# A helical minibinder for a bacterial Ryr domain

The target is a bacterial ryanodine receptor Ryr domain-containing protein: MPKPDAPTVDWIARTAHEVNRAYCAALGDDSQLPWDEAPEWQRTSVIRGVVFHVQHPQAGPEDSHESWMREKRSAGWAYGEVKDADAKTHPCLVPFEQLAPSQQAKDYIFRAIVHQLTDSLPTTGGDSQ

The starting design is a 94-residue minibinder: MKAVKIILKILKVVIKELKKFPDEGINKIAKELAKAFKIMKKVAEKSDSLADFVKKIKTKLKKSDLNKKLVNALKELIEVIEKFSDDIDKKDKK

Folding the sequences together gives this model.
């Protein structure tokens, strides 16, 4: 499978972010900012997620969630009912199966977008669509 | 019209993933997105260019009975994909 270059990774990340915004908006949550207004830590996290699924095409959405949790815990974050950067608490620091279905769906959508766009975009090889 | 095909593929794959969940709230979203997909597909069939599609689809989505927050977010997504298509054209390899 051809692998995207860095500008394509950036575009996939932007697209995945905006799809997530659309999904959240449909749930009644329009608090997510457009990509260019999003905090840098959020944009970095999205880009890392894109790279993860490119580098691990067999990984499920639960595998990327576990990778994210490992990084957060190594930085001192723990479970808390409210997301709070000062206290370093996050409500999603639970096993994947304990996430609400609406939160699990975000991880499924994200993985699917990365794979779809990786397959659908031009590559340097010239023998794919 | 490559960008239009990408928009349609994105919606199709999102709907497919959401249908995996038995949750009623998620199923409502999948149904709303399926309505948006049908609208976009019909507009795409009648559009001669990406610019024509974008102009028509923004009007058509605004006049639809779809959730207003979803319509606004879909317009933003379309604009992101439109910009990427323009950037590819402007960075043409020699």
């Amino acid at each position: 499978m051809p692998k995207p270059d860095a500008p394509t990774v950036d575009w996939i990340a932007r697209t995945a972010h905006e799809v997530n915004r659309a999904y959240c908006a449909a749930l009644g949550d329009d608090s997510q900012l457009p990509w260019d207004e999003a905090p840098e830590w959020q944009r970095t996290s999205v880009i890392r997620g894109v790279v993860f699924h490119v580098q691990h095409p067999q990984a499920g959405p639960e595998d990327s969630h576990e990778s994210w949790m490992r990084e957060k815990r190594s930085a001192g974050w723990a479970y808390g009912e409210v997301k709070d950067a000062d206290a370093k608490t996050h409500p999603c620091l639970v096993p994947f199966e304990q996430l609400a279905p609406s939160q699990q769906a975000k991880d499924y959508i994200f993985r699917a977008i990365v794979h779809q766009l990786t397959d659908s975009l031009p590559t340097t090889g010239g023998d794919s669509q | 019209m490559k960008a239009v095909k990408i928009i349609l593929k994105i919606l199709k794959v999102v709907i497919k993933e959401l249908k995996k969940f038995p949750d009623e709230g998620i199923n409502k979203i999948a149904k709303e997105l399926a309505k948006a997909f049908k609208i976009m597909k019909k507009v795409a069939e009648k559009s001669d260019s990406l610019a024509d599609f974008v102009k028509k689809i923004k009007t058509k989505l605004k006049k639809s009975d779809l959730n207003k927050k979803l319509v606004n977010a879909l317009k933003e997504l379309i604009e992101v994909i439109e910009k990427f298509s323009d950037d590819i054209d402007k960075k043409d390899k020699k």

The site is mostly helical. Binder helix 1 and the following loop lie along the target's P101 to L117 stretch, helix 2 reaches target Y23, L27 and P101, and helix 4 runs from target W11 to D30. All structures and shifts in binding described here are computed, and none has been checked by experiment. Each mutant is made from the best design so far and compared with it.

## Around target Y108, P101 and V19

The first mutant, E17R, is predicted to bind far more loosely than the starting design. Binder E17, in helix 1, rests against target Y108 and A112, and with arginine the complex can no longer be modelled reliably. The longer, positively charged side chain may be hard to accommodate there.

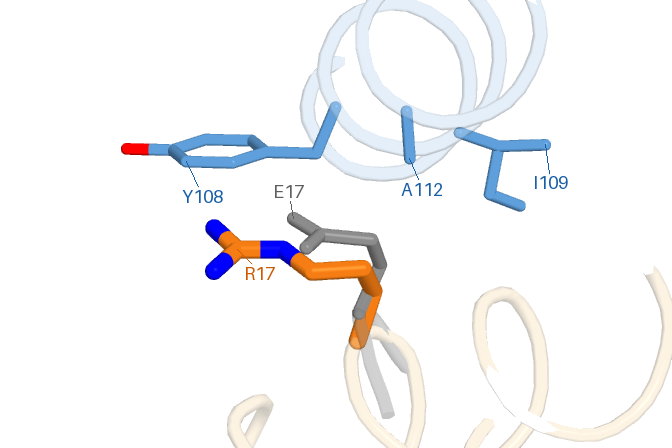
E17R beside target Y108, I109 and A112, with the old side chain gray, the new one orange and target residues blue. In every panel, a dashed line is a polar contact in that particular model; some don't hold up in repeat predictions, and the text doesn't count them.

With I26M and A73F together, predicted binding is much weaker. Binder I26 (helix 2) touches target P101 and S102, and A73 (helix 4) faces target A22, but the mutant finds no convincing placement. A ring in place of a methyl group could prevent close approach, though either change may be responsible.

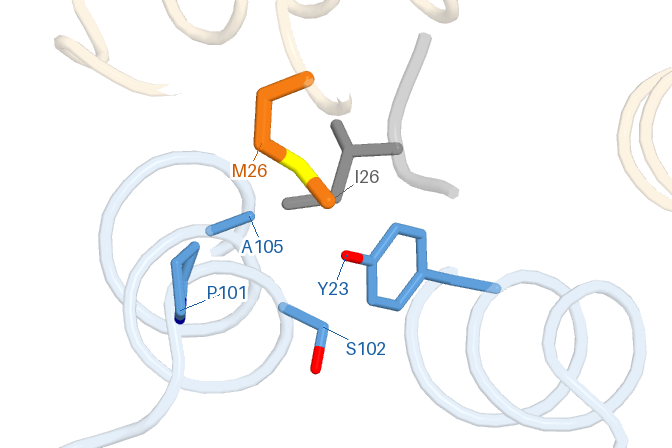
I26M with target Y23, P101, S102 and A105.

After K20P and L77M, the binder is expected to hold the target far more loosely. Position 20, at the end of helix 1, loses its contact with target Y108. In helix 4, M77 keeps target V19 but leaves E18. Proline may distort the helix end, but its effect is not isolated.

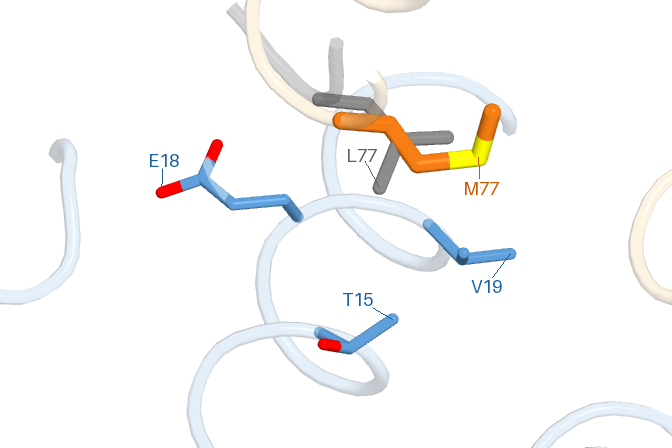
L77M with target T15, E18 and V19.

V14I, in helix 1, greatly weakens modelled binding. Valine touches target I109, while isoleucine also reaches target V19 and I113, and binder K69 loses its hydrogen bond to the backbone of target G28. These contacts do not readily explain the drop; the extra carbon may overfill a snug space. The starting design remains the best so far.

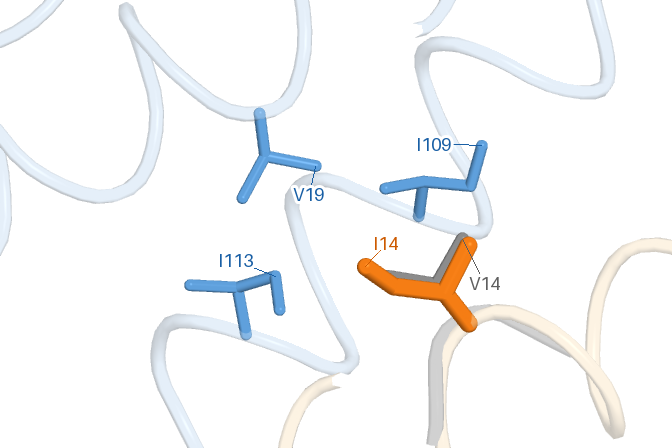
V14I among target V19, I109 and I113.

## Helix 4, from target W11 to A26

The mutant with E76D and L77V is expected to bind more tightly, and both changes are carried forward. Like the glutamate, binder D76 sits near the negative charge of target E18, but it also forms a salt bridge with target R21. V77 keeps leucine's contacts with target E18 and V19. Binder L74 now reaches target A22, although K69 loses target A25 and G28. Shorter side chains may let the helix settle closer, but neither change can be credited alone.

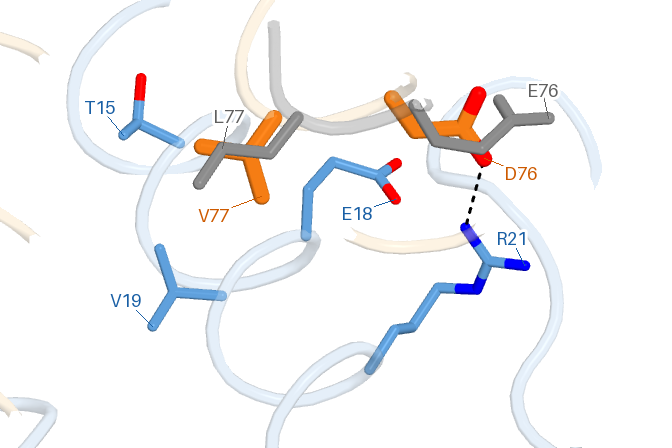
L77V and E76D with target T15, E18, V19 and R21.

E17L with F84W is probably indistinguishable in predicted binding from the best design so far and is not kept. Binder L17 retains target Y108 but loses A112. Where F84 touches target T8 and W11, the larger W84 spreads over target W11, I12, L117 and L121. Binder V13, V14 and L74 lose contacts, so gains and losses may cancel.

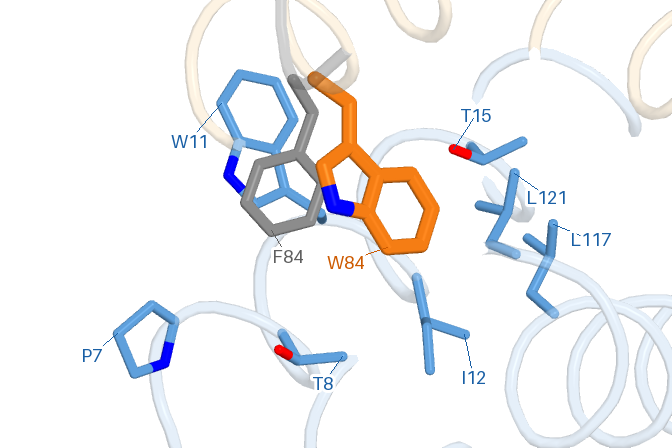
F84W with target P7, T8, W11, I12, T15, L117 and L121.

For L70F, predicted binding is about the same, and leucine stays. The ring adds target A26 to the existing contact with A22, while binder L74 comes away from that alanine. This spot seems to accept either hydrophobic side chain.

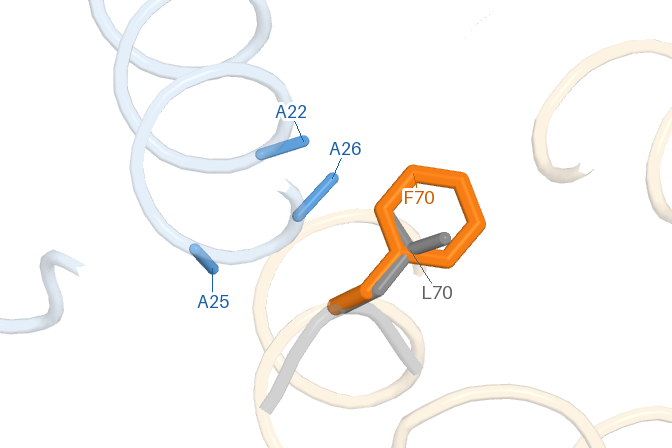
L70F with target A22, A25 and A26.

## Helix 1, the following loop and their neighbours

After F21K, the modelled hold on the target is much looser. Binder F21, in the loop, nestles among target P101, Q104, A105 and Y108, and with lysine no dependable complex emerges. A flexible, charged chain is probably a poor substitute for a ring on this largely nonpolar patch.

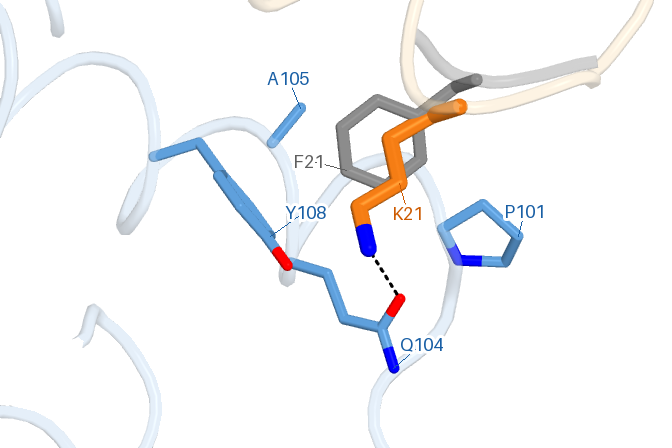
F21K with target P101, Q104, A105 and Y108.

I10T leaves computed binding roughly as it is and is not adopted. The helix 1 isoleucine touches target L117, whereas threonine hydrogen-bonds to target Q116. At this boundary between nonpolar and polar surface, one interaction may stand in for the other.

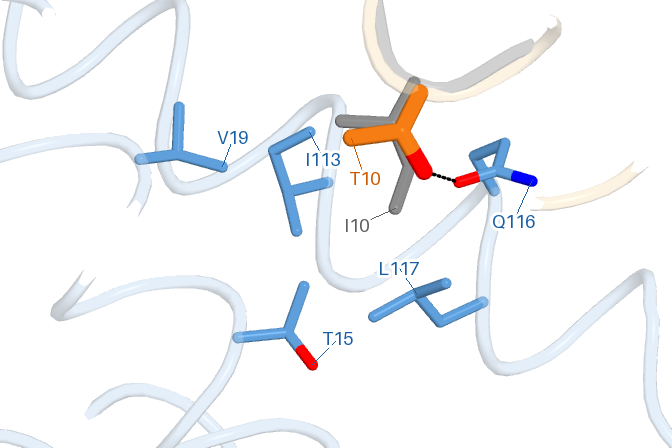
I10T with target T15, V19, I113, Q116 and L117.

L18R with V77I is expected to weaken binding sharply. Binder L18 lies against target Y23 and I109, and V77 against target E18 and V19, but the mutant's position on the target is uncertain. Burying a charge between hydrophobic side chains is a plausible cause, though the larger I77 may contribute.

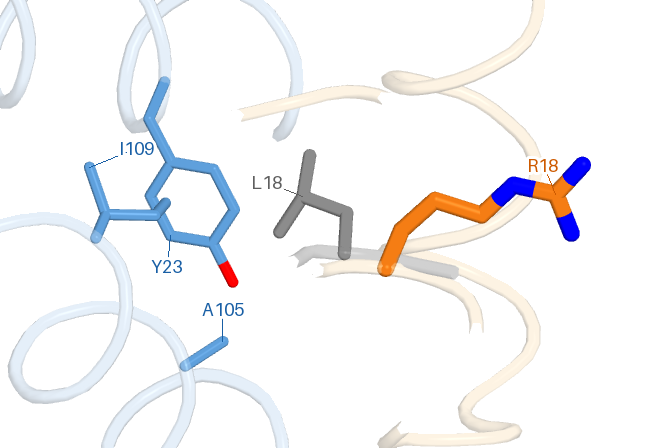
L18R, with the mutant laid onto the earlier design's pose, near target Y23, A105 and I109.

E17W is predicted to be a far looser binder than the best design so far. The glutamate's contacts with target Y108 and A112 give way to an unreliable model. Since arginine also fares badly and leucine is tolerated alongside F84W, size seems to matter more than charge at binder position 17.

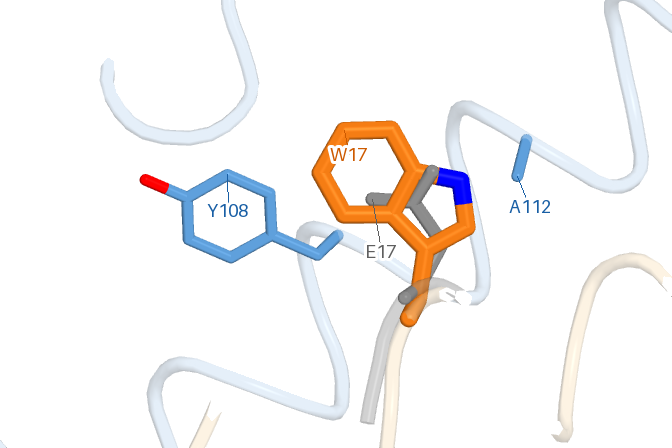
E17W beside target Y108 and A112.

With L18M and I26S, predicted binding is much weaker. Binder M18 still meets target Y23 and I109, but S26 loses isoleucine's hold around target P101, and the binder shifts on the target. Serine may be too small and polar to cover the proline, although methionine's share is unknown.

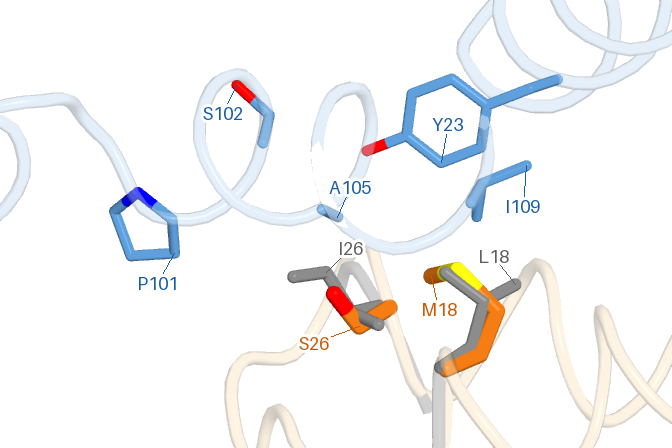
L18M and I26S with target Y23, P101, S102, A105 and I109.

After K9L and L18K, the binder is expected to grip far less well. Binder K9 ordinarily rests on target Q116, and L18 on target Y23 and I109, but this mutant cannot be placed with confidence. Suspicion again falls on a buried charge at position 18, without proof.

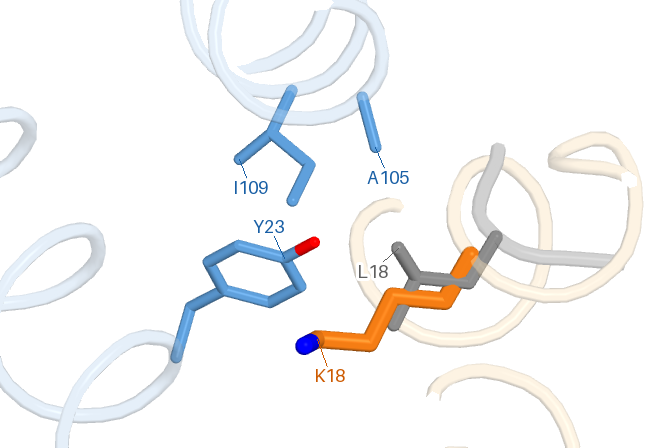
L18K, with the mutant laid onto the earlier design's pose, near target Y23, A105 and I109.

## Around target W11, Q116 and A22

K20Q with I81V leaves modelled binding essentially unchanged, and neither is retained. Binder Q20 lies on target Y108 as lysine does, suggesting that the charge is dispensable. In helix 4, the shorter V81 keeps target W11 but no longer reaches T15.

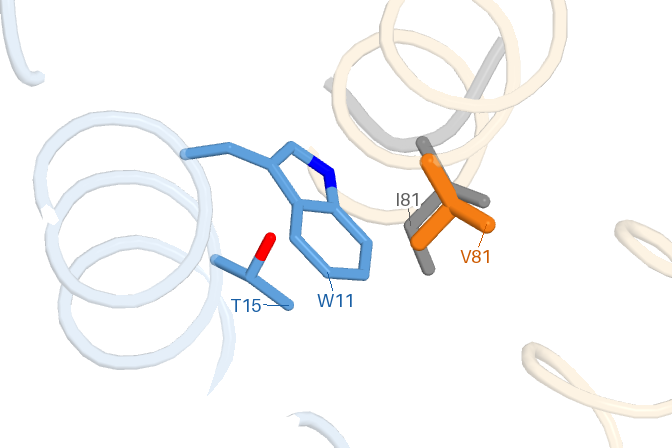
I81V with target W11 and T15.

K9I with L70F is also expected to make little difference and is set aside. Binder I9 takes over lysine's contact with target Q116, and F70 again spans target A22 and A26. As L70F alone is neutral, position 9 appears not to need its charge.

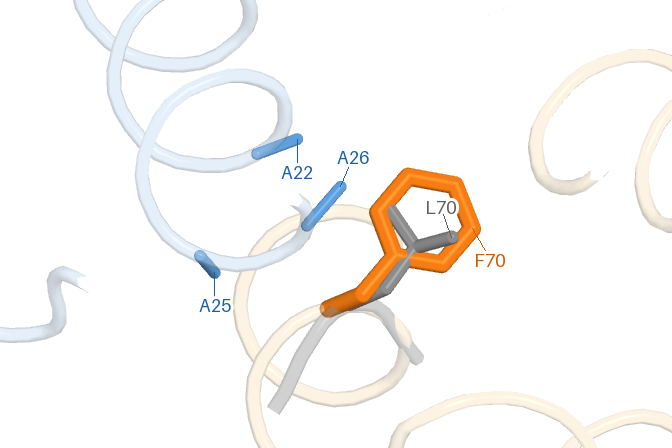
L70F with target A22, A25 and A26.

L33F is predicted to bind more tightly than the best design so far and is carried forward. The helix 2 leucine makes no lasting contact with the target, whereas phenylalanine reaches target A22 and Y23. Binder K69 also regains target A25 and the hydrogen bond to G28, while V14 loses target I113 and L74 loses target A22. The ring likely fills a hydrophobic gap that leucine cannot bridge.

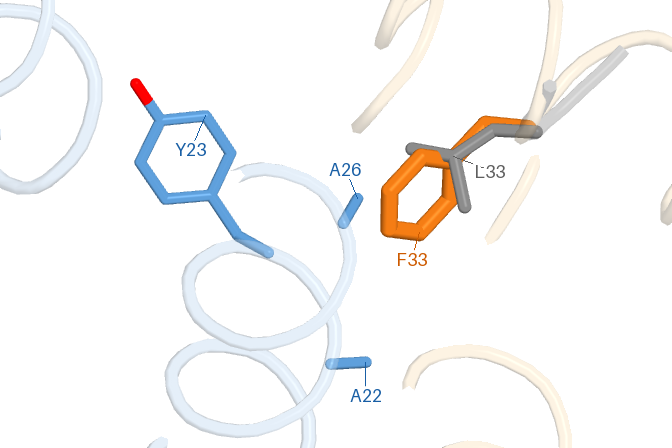
L33F with target A22, Y23 and A26.

With N67A and K91E, predicted binding is weaker, so the L33F design stands. Binder N67, in a loop, only grazes target A25 and A26, and alanine loses that touch. In helix 4, E91 cannot form lysine's salt bridge with target D5, and binder K69 again lets go of target A25 and G28. Charge reversal may contribute, but earlier mutants lose the same bridge at no evident cost.

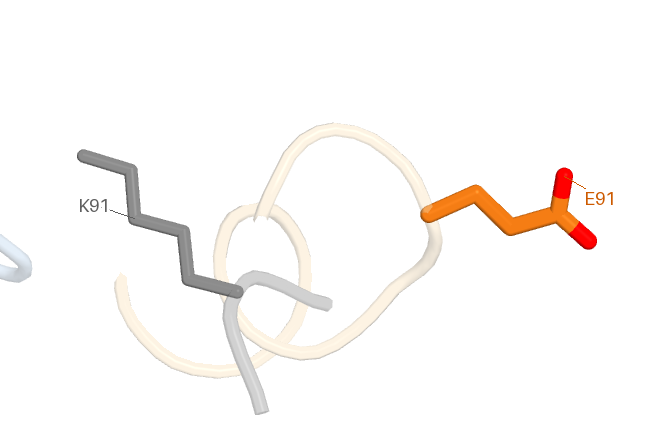
K91E, with the old binder laid onto the new pose and no target residue close enough to be drawn.

## The whole interface

The best design overall carries L33F, E76D and L77V. It is predicted to bind better than the start, with a confidently modelled interface: MKAVKIILKILKVVIKELKKFPDEGINKIAKEFAKAFKIMKKVAEKSDSLADFVKKIKTKLKKSDLNKKLVNALKDVIEVIEKFSDDIDKKDKK

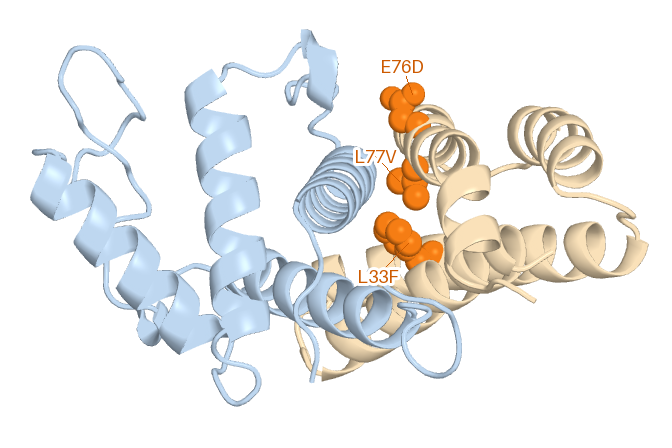
The final complex, with the target pale blue, the binder pale orange and the side chains that differ from the start as orange spheres.

The predictions favor closely fitted hydrophobic side chains at the center of this site: binder F21 among target P101, A105 and Y108, F33 against target A22 and Y23, and the small V14 against target I109. They also favor keeping binder L18, I26 and A73, though these are only changed in pairs. In helix 4, the preferred combination is the short D76, bridging to target R21, with V77 over target V19.

Binder positions 9, 10, 20, 70, 81 and 84 appear more forgiving. The predictions argue against extra bulk at 14, large side chains at 17 and lysine in place of the ring at 21. Less certainly, they disfavor positive charge at 18, proline at 20 and an acid at 91. Added contacts alone do not ensure tighter predicted binding, so each side chain should suit the space available.